The binder covers a mostly helical surface of bacterial ribosome-recycling factor, where aspartates and glutamates surround a small nonpolar patch. All structures and effects on binding described here are computed predictions, not measurements.

Target sequence: MNDDLKDILDDCEEQMGKAIESLKRDLSRIRTGRANLAVLDGIRVEYYGSMTPLNQVAALTVADARLITVKPWDKALLTAIEKSIVASDIGLTPNNDGEIIRLPVPPLTGERRKDLAKQVGKIAEEAKVKIRNSRRDANELLKDIEGMSEDDVKRAKDLVQTKTDGFVKKVDDLTAAKEKEIMEV

Starting 64-residue minibinder: MSKELAKYFYNQPSNFSKPVLMILMKRVLKEMGEEHKLSEYEGFTAEELEEEIRKKLKELEEEQ

Predicted structure:
Amino acid sequence: MNDDLKDILDDCEEQMGKAIESLKRDLSRIRTGRANLAVLDGIRVEYYGSMTPLNQVAALTVADARLITVKPWDKALLTAIEKSIVASDIGLTPNNDGEIIRLPVPPLTGERRKDLAKQVGKIAEEAKVKIRNSRRDANELLKDIEGMSEDDVKRAKDLVQTKTDGFVKKVDDLTAAKEKEIMEV
Amino acid sequence: MSKELAKYFYNQPSNFSKPVLMILMKRVLKEMGEEHKLSEYEGFTAEELEEEIRKKLKELEEEQ
Repeated sequence: MNDDLKDILDDCEEQMGKAIESLKRDLSRIRTGRANLAVLDGIRVEYYGSMTPLNQVAALTVADARLITVKPWDKALLTAIEKSIVASDIGLTPNNDGEIIRLPVPPLTGERRKDLAKQVGKIAEEAKVKIRNSRRDANELLKDIEGMSEDDVKRAKDLVQTKTDGFVKKVDDLTAAKEKEIMEV
Repeated sequence: MSKELAKYFYNQPSNFSKPVLMILMKRVLKEMGEEHKLSEYEGFTAEELEEEIRKKLKELEEEQ
């Protein structure tokens, strides 16, 4: 394979892969009406004089599609954990029964679901634009390759198109999965 | 180097890898009659290559 050809094709695929990584990150920030332990990732609790991540001082469990339970290793931490959850402003109201903390996750309203679906659509379109830009850049670089016949350039452009179609399908699949999460009761 | 790619590169940062940036530098140097200098850029980072390519494209545009 021509060394320049290989470098151009590798760069194209890398850029498209980065678009998928960015898409996954943006979609993960969209909170649904389903229980998800990731919403607790930023919460810290004072434990032996140190601000400690919540998952290190408590068992975190998705007990139900709409319920997170937090069982501290030490019951003395219950009030501190409850206060940290309230202070984090994650929009969940803890219920402390003296042994565990329950975090009910309310279902999304229809209006909120429509808003989130719109955001998902926007994020997906941004990813597709990045993928198509990578295709355009690769095709421009292929145009001026020295030492390749027009047939070889055509075959290289077909390879780029096939990769483009594959990455666009990945965007569609990830988007559909997120939309399904948003639309579930 | 195509005019469309040059205009794109000139006006905004790119995400090209260092190997692709070396391809572009070679093409720019060839247009300037300085292809023999390519080895001087082998130690450059991608960011340094991008900046230098942008400078050279500006010089080529001003000669038109």

Each design adds substitutions to the template, the best design so far. Target residues are marked as such; all others belong to the binder.

## Design 1

Is it true that P19R/I23Y/R27H would impair recognition of the target? Yes, predicted recognition is far worse. In the template, helix 2 rests P19 on target D7 and I23 on target D4 and I8, while R27 forms a salt bridge with target D144. The variant has no reliable pose, so the loss cannot be traced to one substitution.

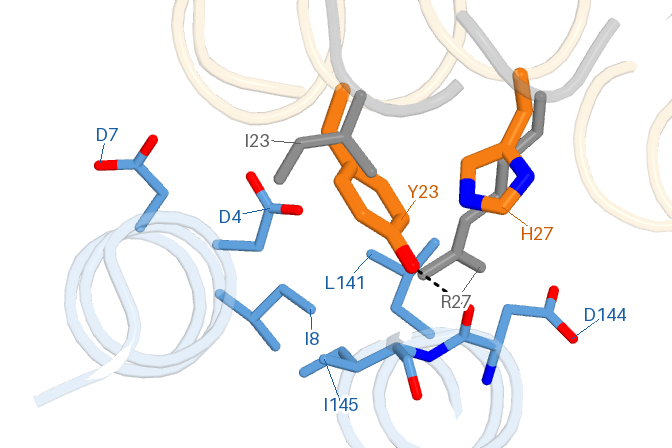
I23Y/R27H near target D4, I8 and D144, with old side chains gray, new ones orange and target residues blue. In every panel, a dashed line is a polar contact in that particular model; the text counts only contacts that most of the models share.

## Design 2

Does E4D/R27F reduce affinity for the target? Yes, predicted affinity falls. E4 only grazes target E140, whereas R27 pairs with target D144 and hydrogen-bonds to the backbone of target L141. Phenylalanine's side chain can do neither, though the uncertain pose leaves the cause open.

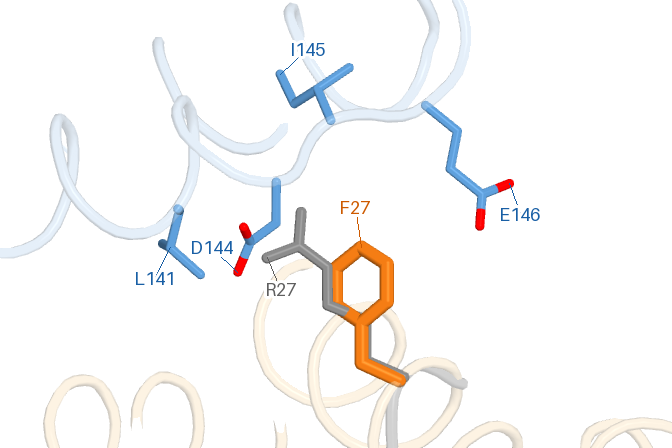
R27F overlaid on the template pose, near target L141 and D144.

## Design 3

What does S17R/I23R/R27K do to complex formation? It is predicted to be strongly disfavoured. The small loop residue S17 hydrogen-bonds to target D11 through both backbone and side chain. Arginine may be too bulky there, or too polar at position 23 beside target I8, but no dependable pose confirms either.

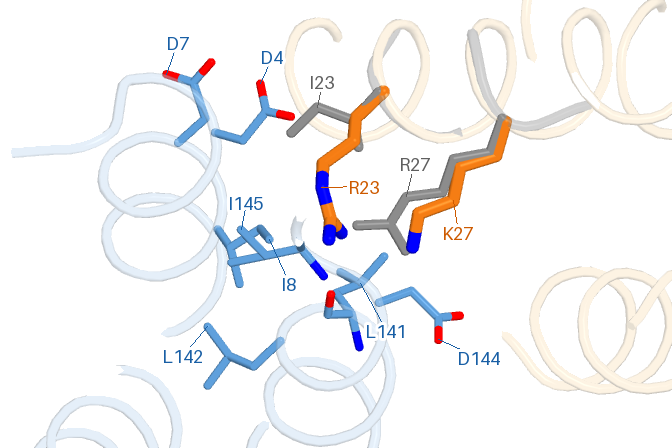
I23R/R27K overlaid on the template pose, near target D4, I8 and D144.

## Design 4

How does binding shift, if at all, with K26R/M32K? Predicted binding shifts upward, and this becomes the template. Neither old residue touches the target steadily. R26 now forms a salt bridge from helix 2 to target D4, a plausible source of the gain, while K32 makes no steady contact. Helix 1 also adjusts: K7 and Y8 engage target E140 in place of S2 and L5.

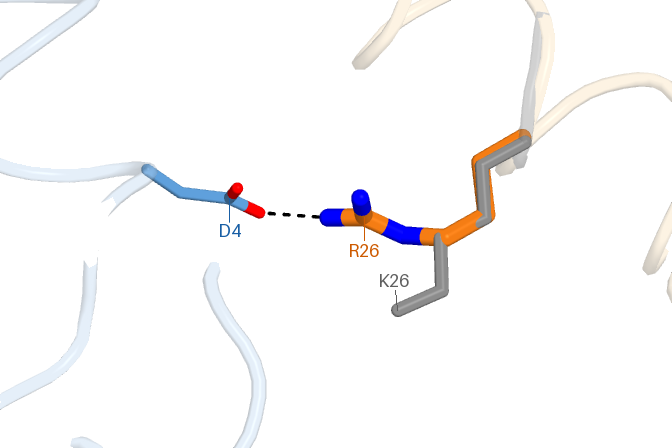
K26R beside target D4.

## Design 5

How does K7E/F16W/S17R affect the favourability of binding? Computed favourability drops sharply, with no settled pose. K7 pairs with target E140, which glutamate would probably repel. Larger side chains may also crowd the loop, where F16 lies against target D137 and S17 holds target D11.

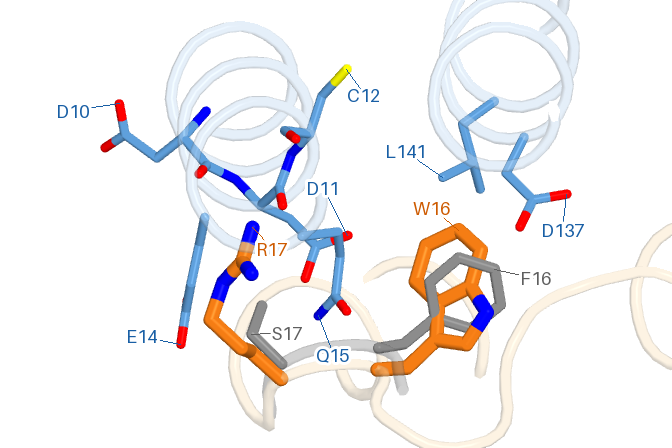
F16W/S17R overlaid on the template pose, near target D11, D137 and L141.

## Design 6

E4L/F16L/R27P would impair recognition: true? True, modelled recognition is much poorer. Removing E4's negative charge near target E140 and D144 looks helpful, but F16 loses the ring that meets target D137, and proline may distort helix 2 where R27 meets target L141 and D144. The new contacts cannot be determined.

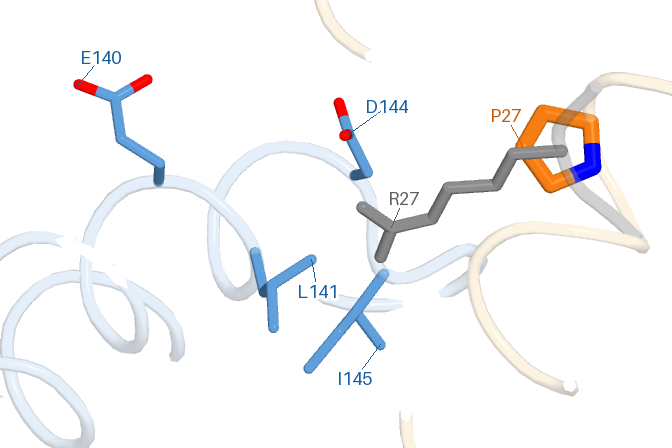
R27P near target L141 and D144.

## Design 7

Does S17F/P19G/K30R lower affinity? Yes, expected affinity falls steeply, and the binder's placement is uncertain. Arginine keeps the charge that K30 offers target E146. The likelier costs are losing S17's hydroxyl at target D11 and trading rigid P19, against target D7, for flexible glycine.

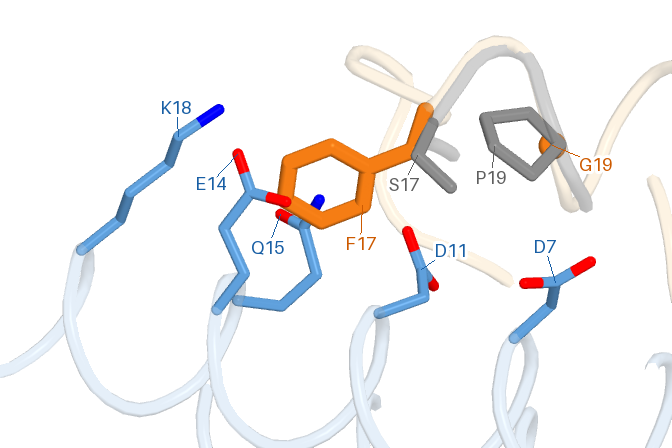
S17F/P19G overlaid on the template pose, near target D7 and D11.

## Design 8

What outcome would you predict for complex formation with S17D/I23R/R26Y? It is computed to be heavily disfavoured. No reliable pose emerges, but D17 would face the like charge of target D11, R23 would bring charge to nonpolar target I8, and Y26 cannot keep the salt bridge to target D4.

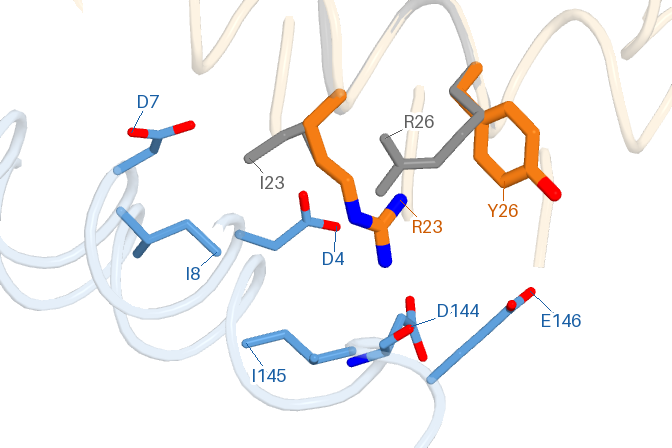
I23R/R26Y overlaid on the template pose, near target D4, D7 and I8.

## Design 9

Which way, if any, does L5R/Q12R/R27I move binding? Predicted binding improves, and all three substitutions enter the template. Where L5 had no steady contact, R5 forms salt bridges with target E140 and D144 and hydrogen-bonds to the former's backbone. I27 gives up arginine's hydrogen bond to target L141 but still touches target D144. R12 has no steady partner, while Y8 gains hydrogen bonds to target D137. A better-anchored helix 1 may explain the gain.

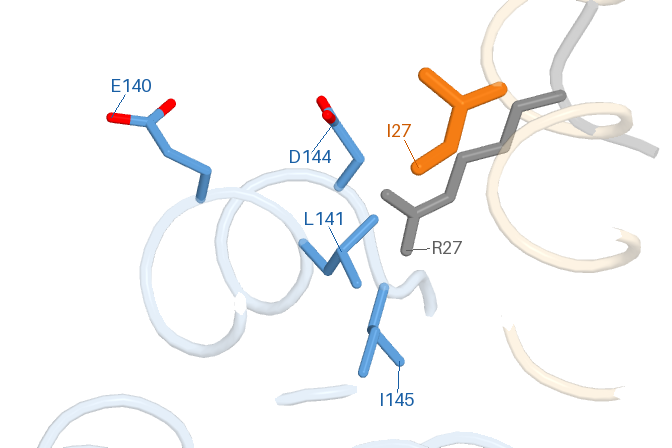
R27I near target L141 and D144.

## Design 10

What happens to the favourability of binding with F16Q/S17M/V20I? It is predicted to fall a long way. In the template, F16 covers target D137 and L141, and S17 and V20 meet target D11. Losing both the ring and the hydroxyl may unseat the loop, although the variant cannot be placed reliably.

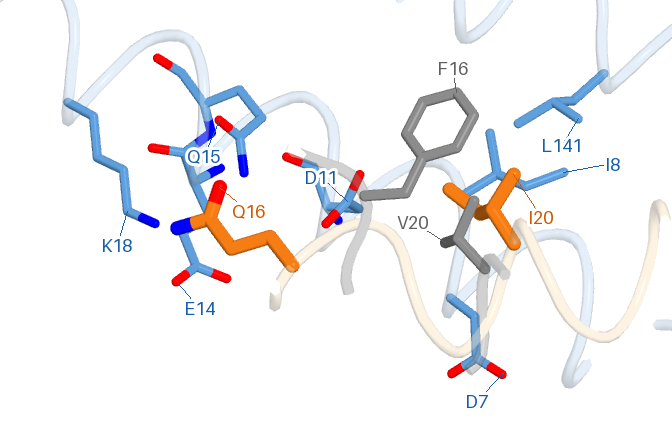
F16Q/V20I overlaid on the template pose, near target D7, D11 and L141.

## Design 11

Would F16R/V20A impair recognition? Yes, predicted recognition suffers greatly. R16 gains a salt bridge with target D137 but loses phenylalanine's contact with target L141. The smaller A20 still touches target D11 but no longer target D7. The new charge pair apparently cannot make up for lost packing.

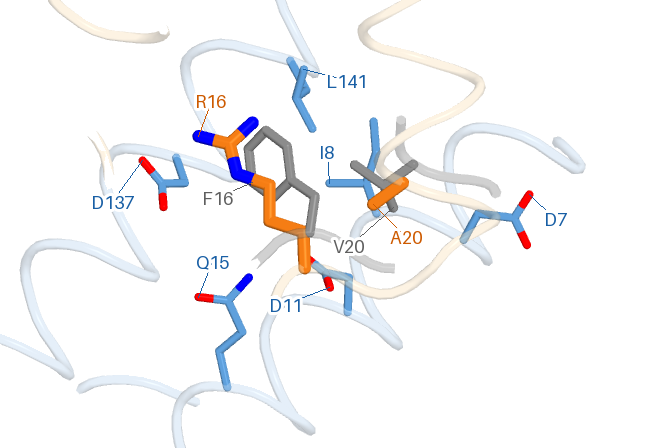
F16R/V20A near target D11, D137 and L141.

## Design 12

Is affinity reduced by R5K/Y8W/S17E? Yes, modelled affinity is far lower, with no clear pose. Lysine may not reproduce R5's bonds to target E140 and D144, tryptophan lacks the hydroxyl Y8 offers target D137, and E17 would bring negative charge to target D11.

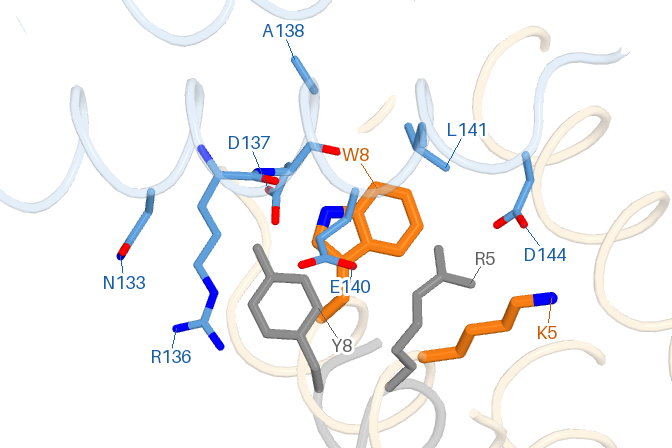
R5K/Y8W overlaid on the template pose, near target D137, E140 and D144.

## Design 13

How does complex formation fare with P13L/K30R/S39P? It is predicted to be favoured, making this the template. R30 keeps lysine's salt bridge to target E146 and adds packing against it. Positions 13 and 39 make no steady contact before or after, but could act through the binder's shape. Meanwhile R12 settles against target D137 and L24 leaves target L141, so no single substitution earns the credit.

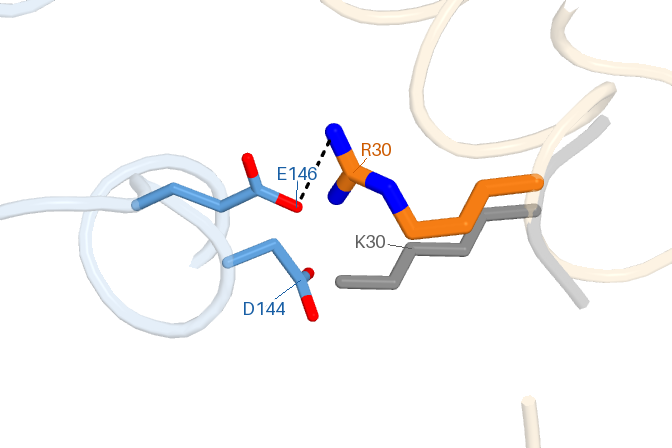
K30R near target D144 and E146.

## Design 14

Does binding shift with F9A/R12M? Predicted binding shifts far downward, leaving no trustworthy pose. F9 in helix 1 lies against target E140 and L141, while R12 hydrogen-bonds to target Q15 and pairs with target D137. Alanine removes the ring and methionine the charge; either could matter.

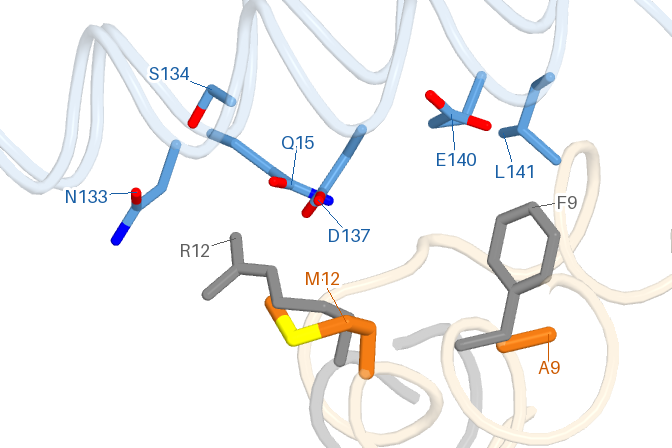
F9A/R12M near target Q15, D137 and L141.

## Design 15

How is the favourability of binding affected by P19K/V20F? Computed favourability goes down. K19 only brushes target D7, where proline rested. F20 reaches further than valine, to target I8, D137, A138 and L141, but the backbone hydrogen bonds from N15 to target Q15 and S17 to target D11 disappear. The large ring may lift this segment away.

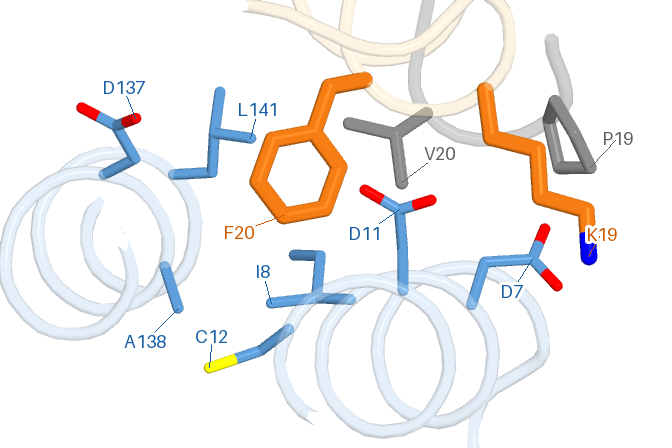
P19K/V20F near target D7, I8, D11 and L141.

## Design 16

Is it true that R12L/P19D/I23F would impair recognition? Yes, a severe loss is predicted. Leucine cannot make R12's polar bonds to target Q15 and D137, D19 may repel target D7, and F23 may crowd target D4 and I8. Without a reliable pose, these remain inferences.

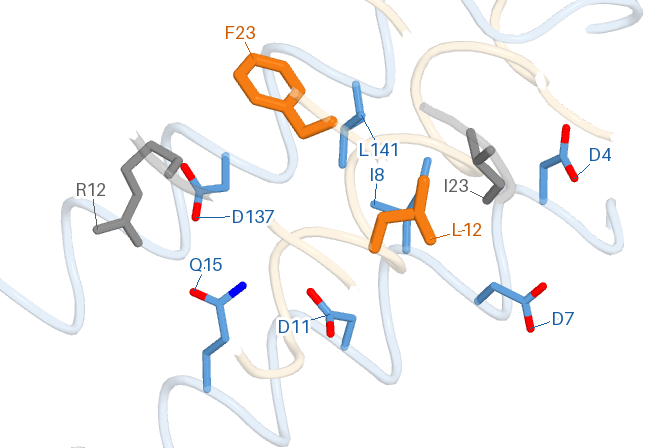
R12L/I23F overlaid on the template pose, near target D4, I8, Q15 and D137.

## Design 17

Does R12N/R26K/R30K reduce affinity? Yes, predicted affinity drops greatly. Both lysines keep their salt bridges, to target D4 and E146. The shorter, neutral N12 loses target Q15 and D137, and V20 slips off target D7. Position 12 is the likeliest cause, though the lysines may contribute.

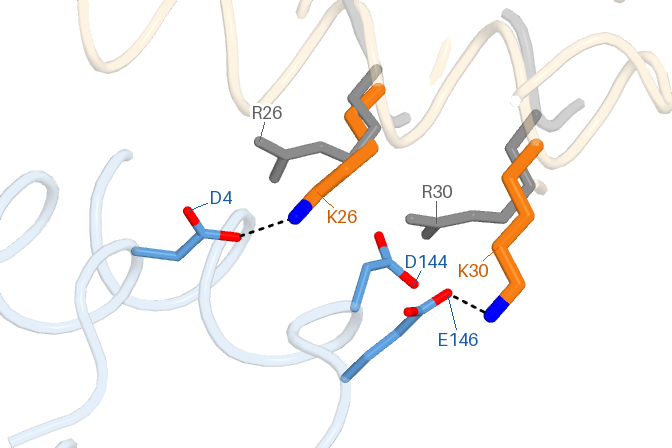
R26K/R30K near target D4, D144 and E146.

## What this target wants

The best overall is design 13, predicted to bind far better than the start. It carries L5R/Q12R/P13L/K26R/R27I/K30R/M32K/S39P.

Final sequence: MSKERAKYFYNRLSNFSKPVLMILMRIVLREKGEEHKLPEYEGFTAEELEEEIRKKLKELEEEQ

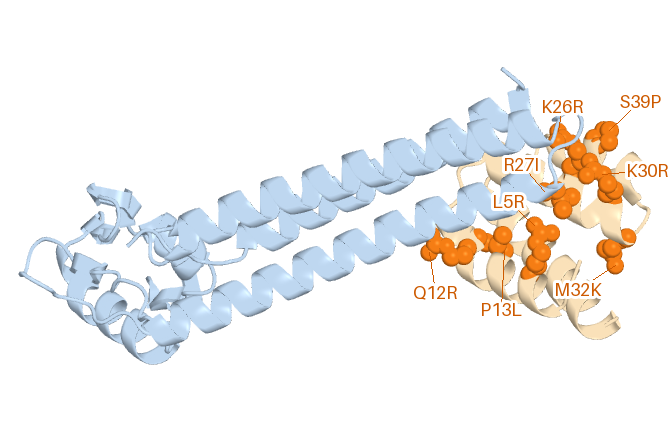
The final complex, with the target pale blue, the binder pale orange and side chains that differ from the start as orange spheres.

The predictions favour long, positive side chains that reach the target's acids: R5 to target E140 and D144, R12 to target D137, R26 to target D4 and R30 to target E146. They also favour aromatic packing, with F9 and F16 on target L141 and Y8 hydrogen-bonded to target D137. Compact residues complete the interface: S17 bonds to target D11, while P19, V20 and I23 fit against the target's first helix and I27 against target D144.

Since every design combines substitutions, rules for single positions are tentative. The predictions argue against replacing S17, removing the rings at 9 and 16, enlarging 20 or 23, and placing acids opposite the target's own. Even on this acidic surface, designs that put positive charge at 16, 17, 19 or 23 are all predicted to bind worse.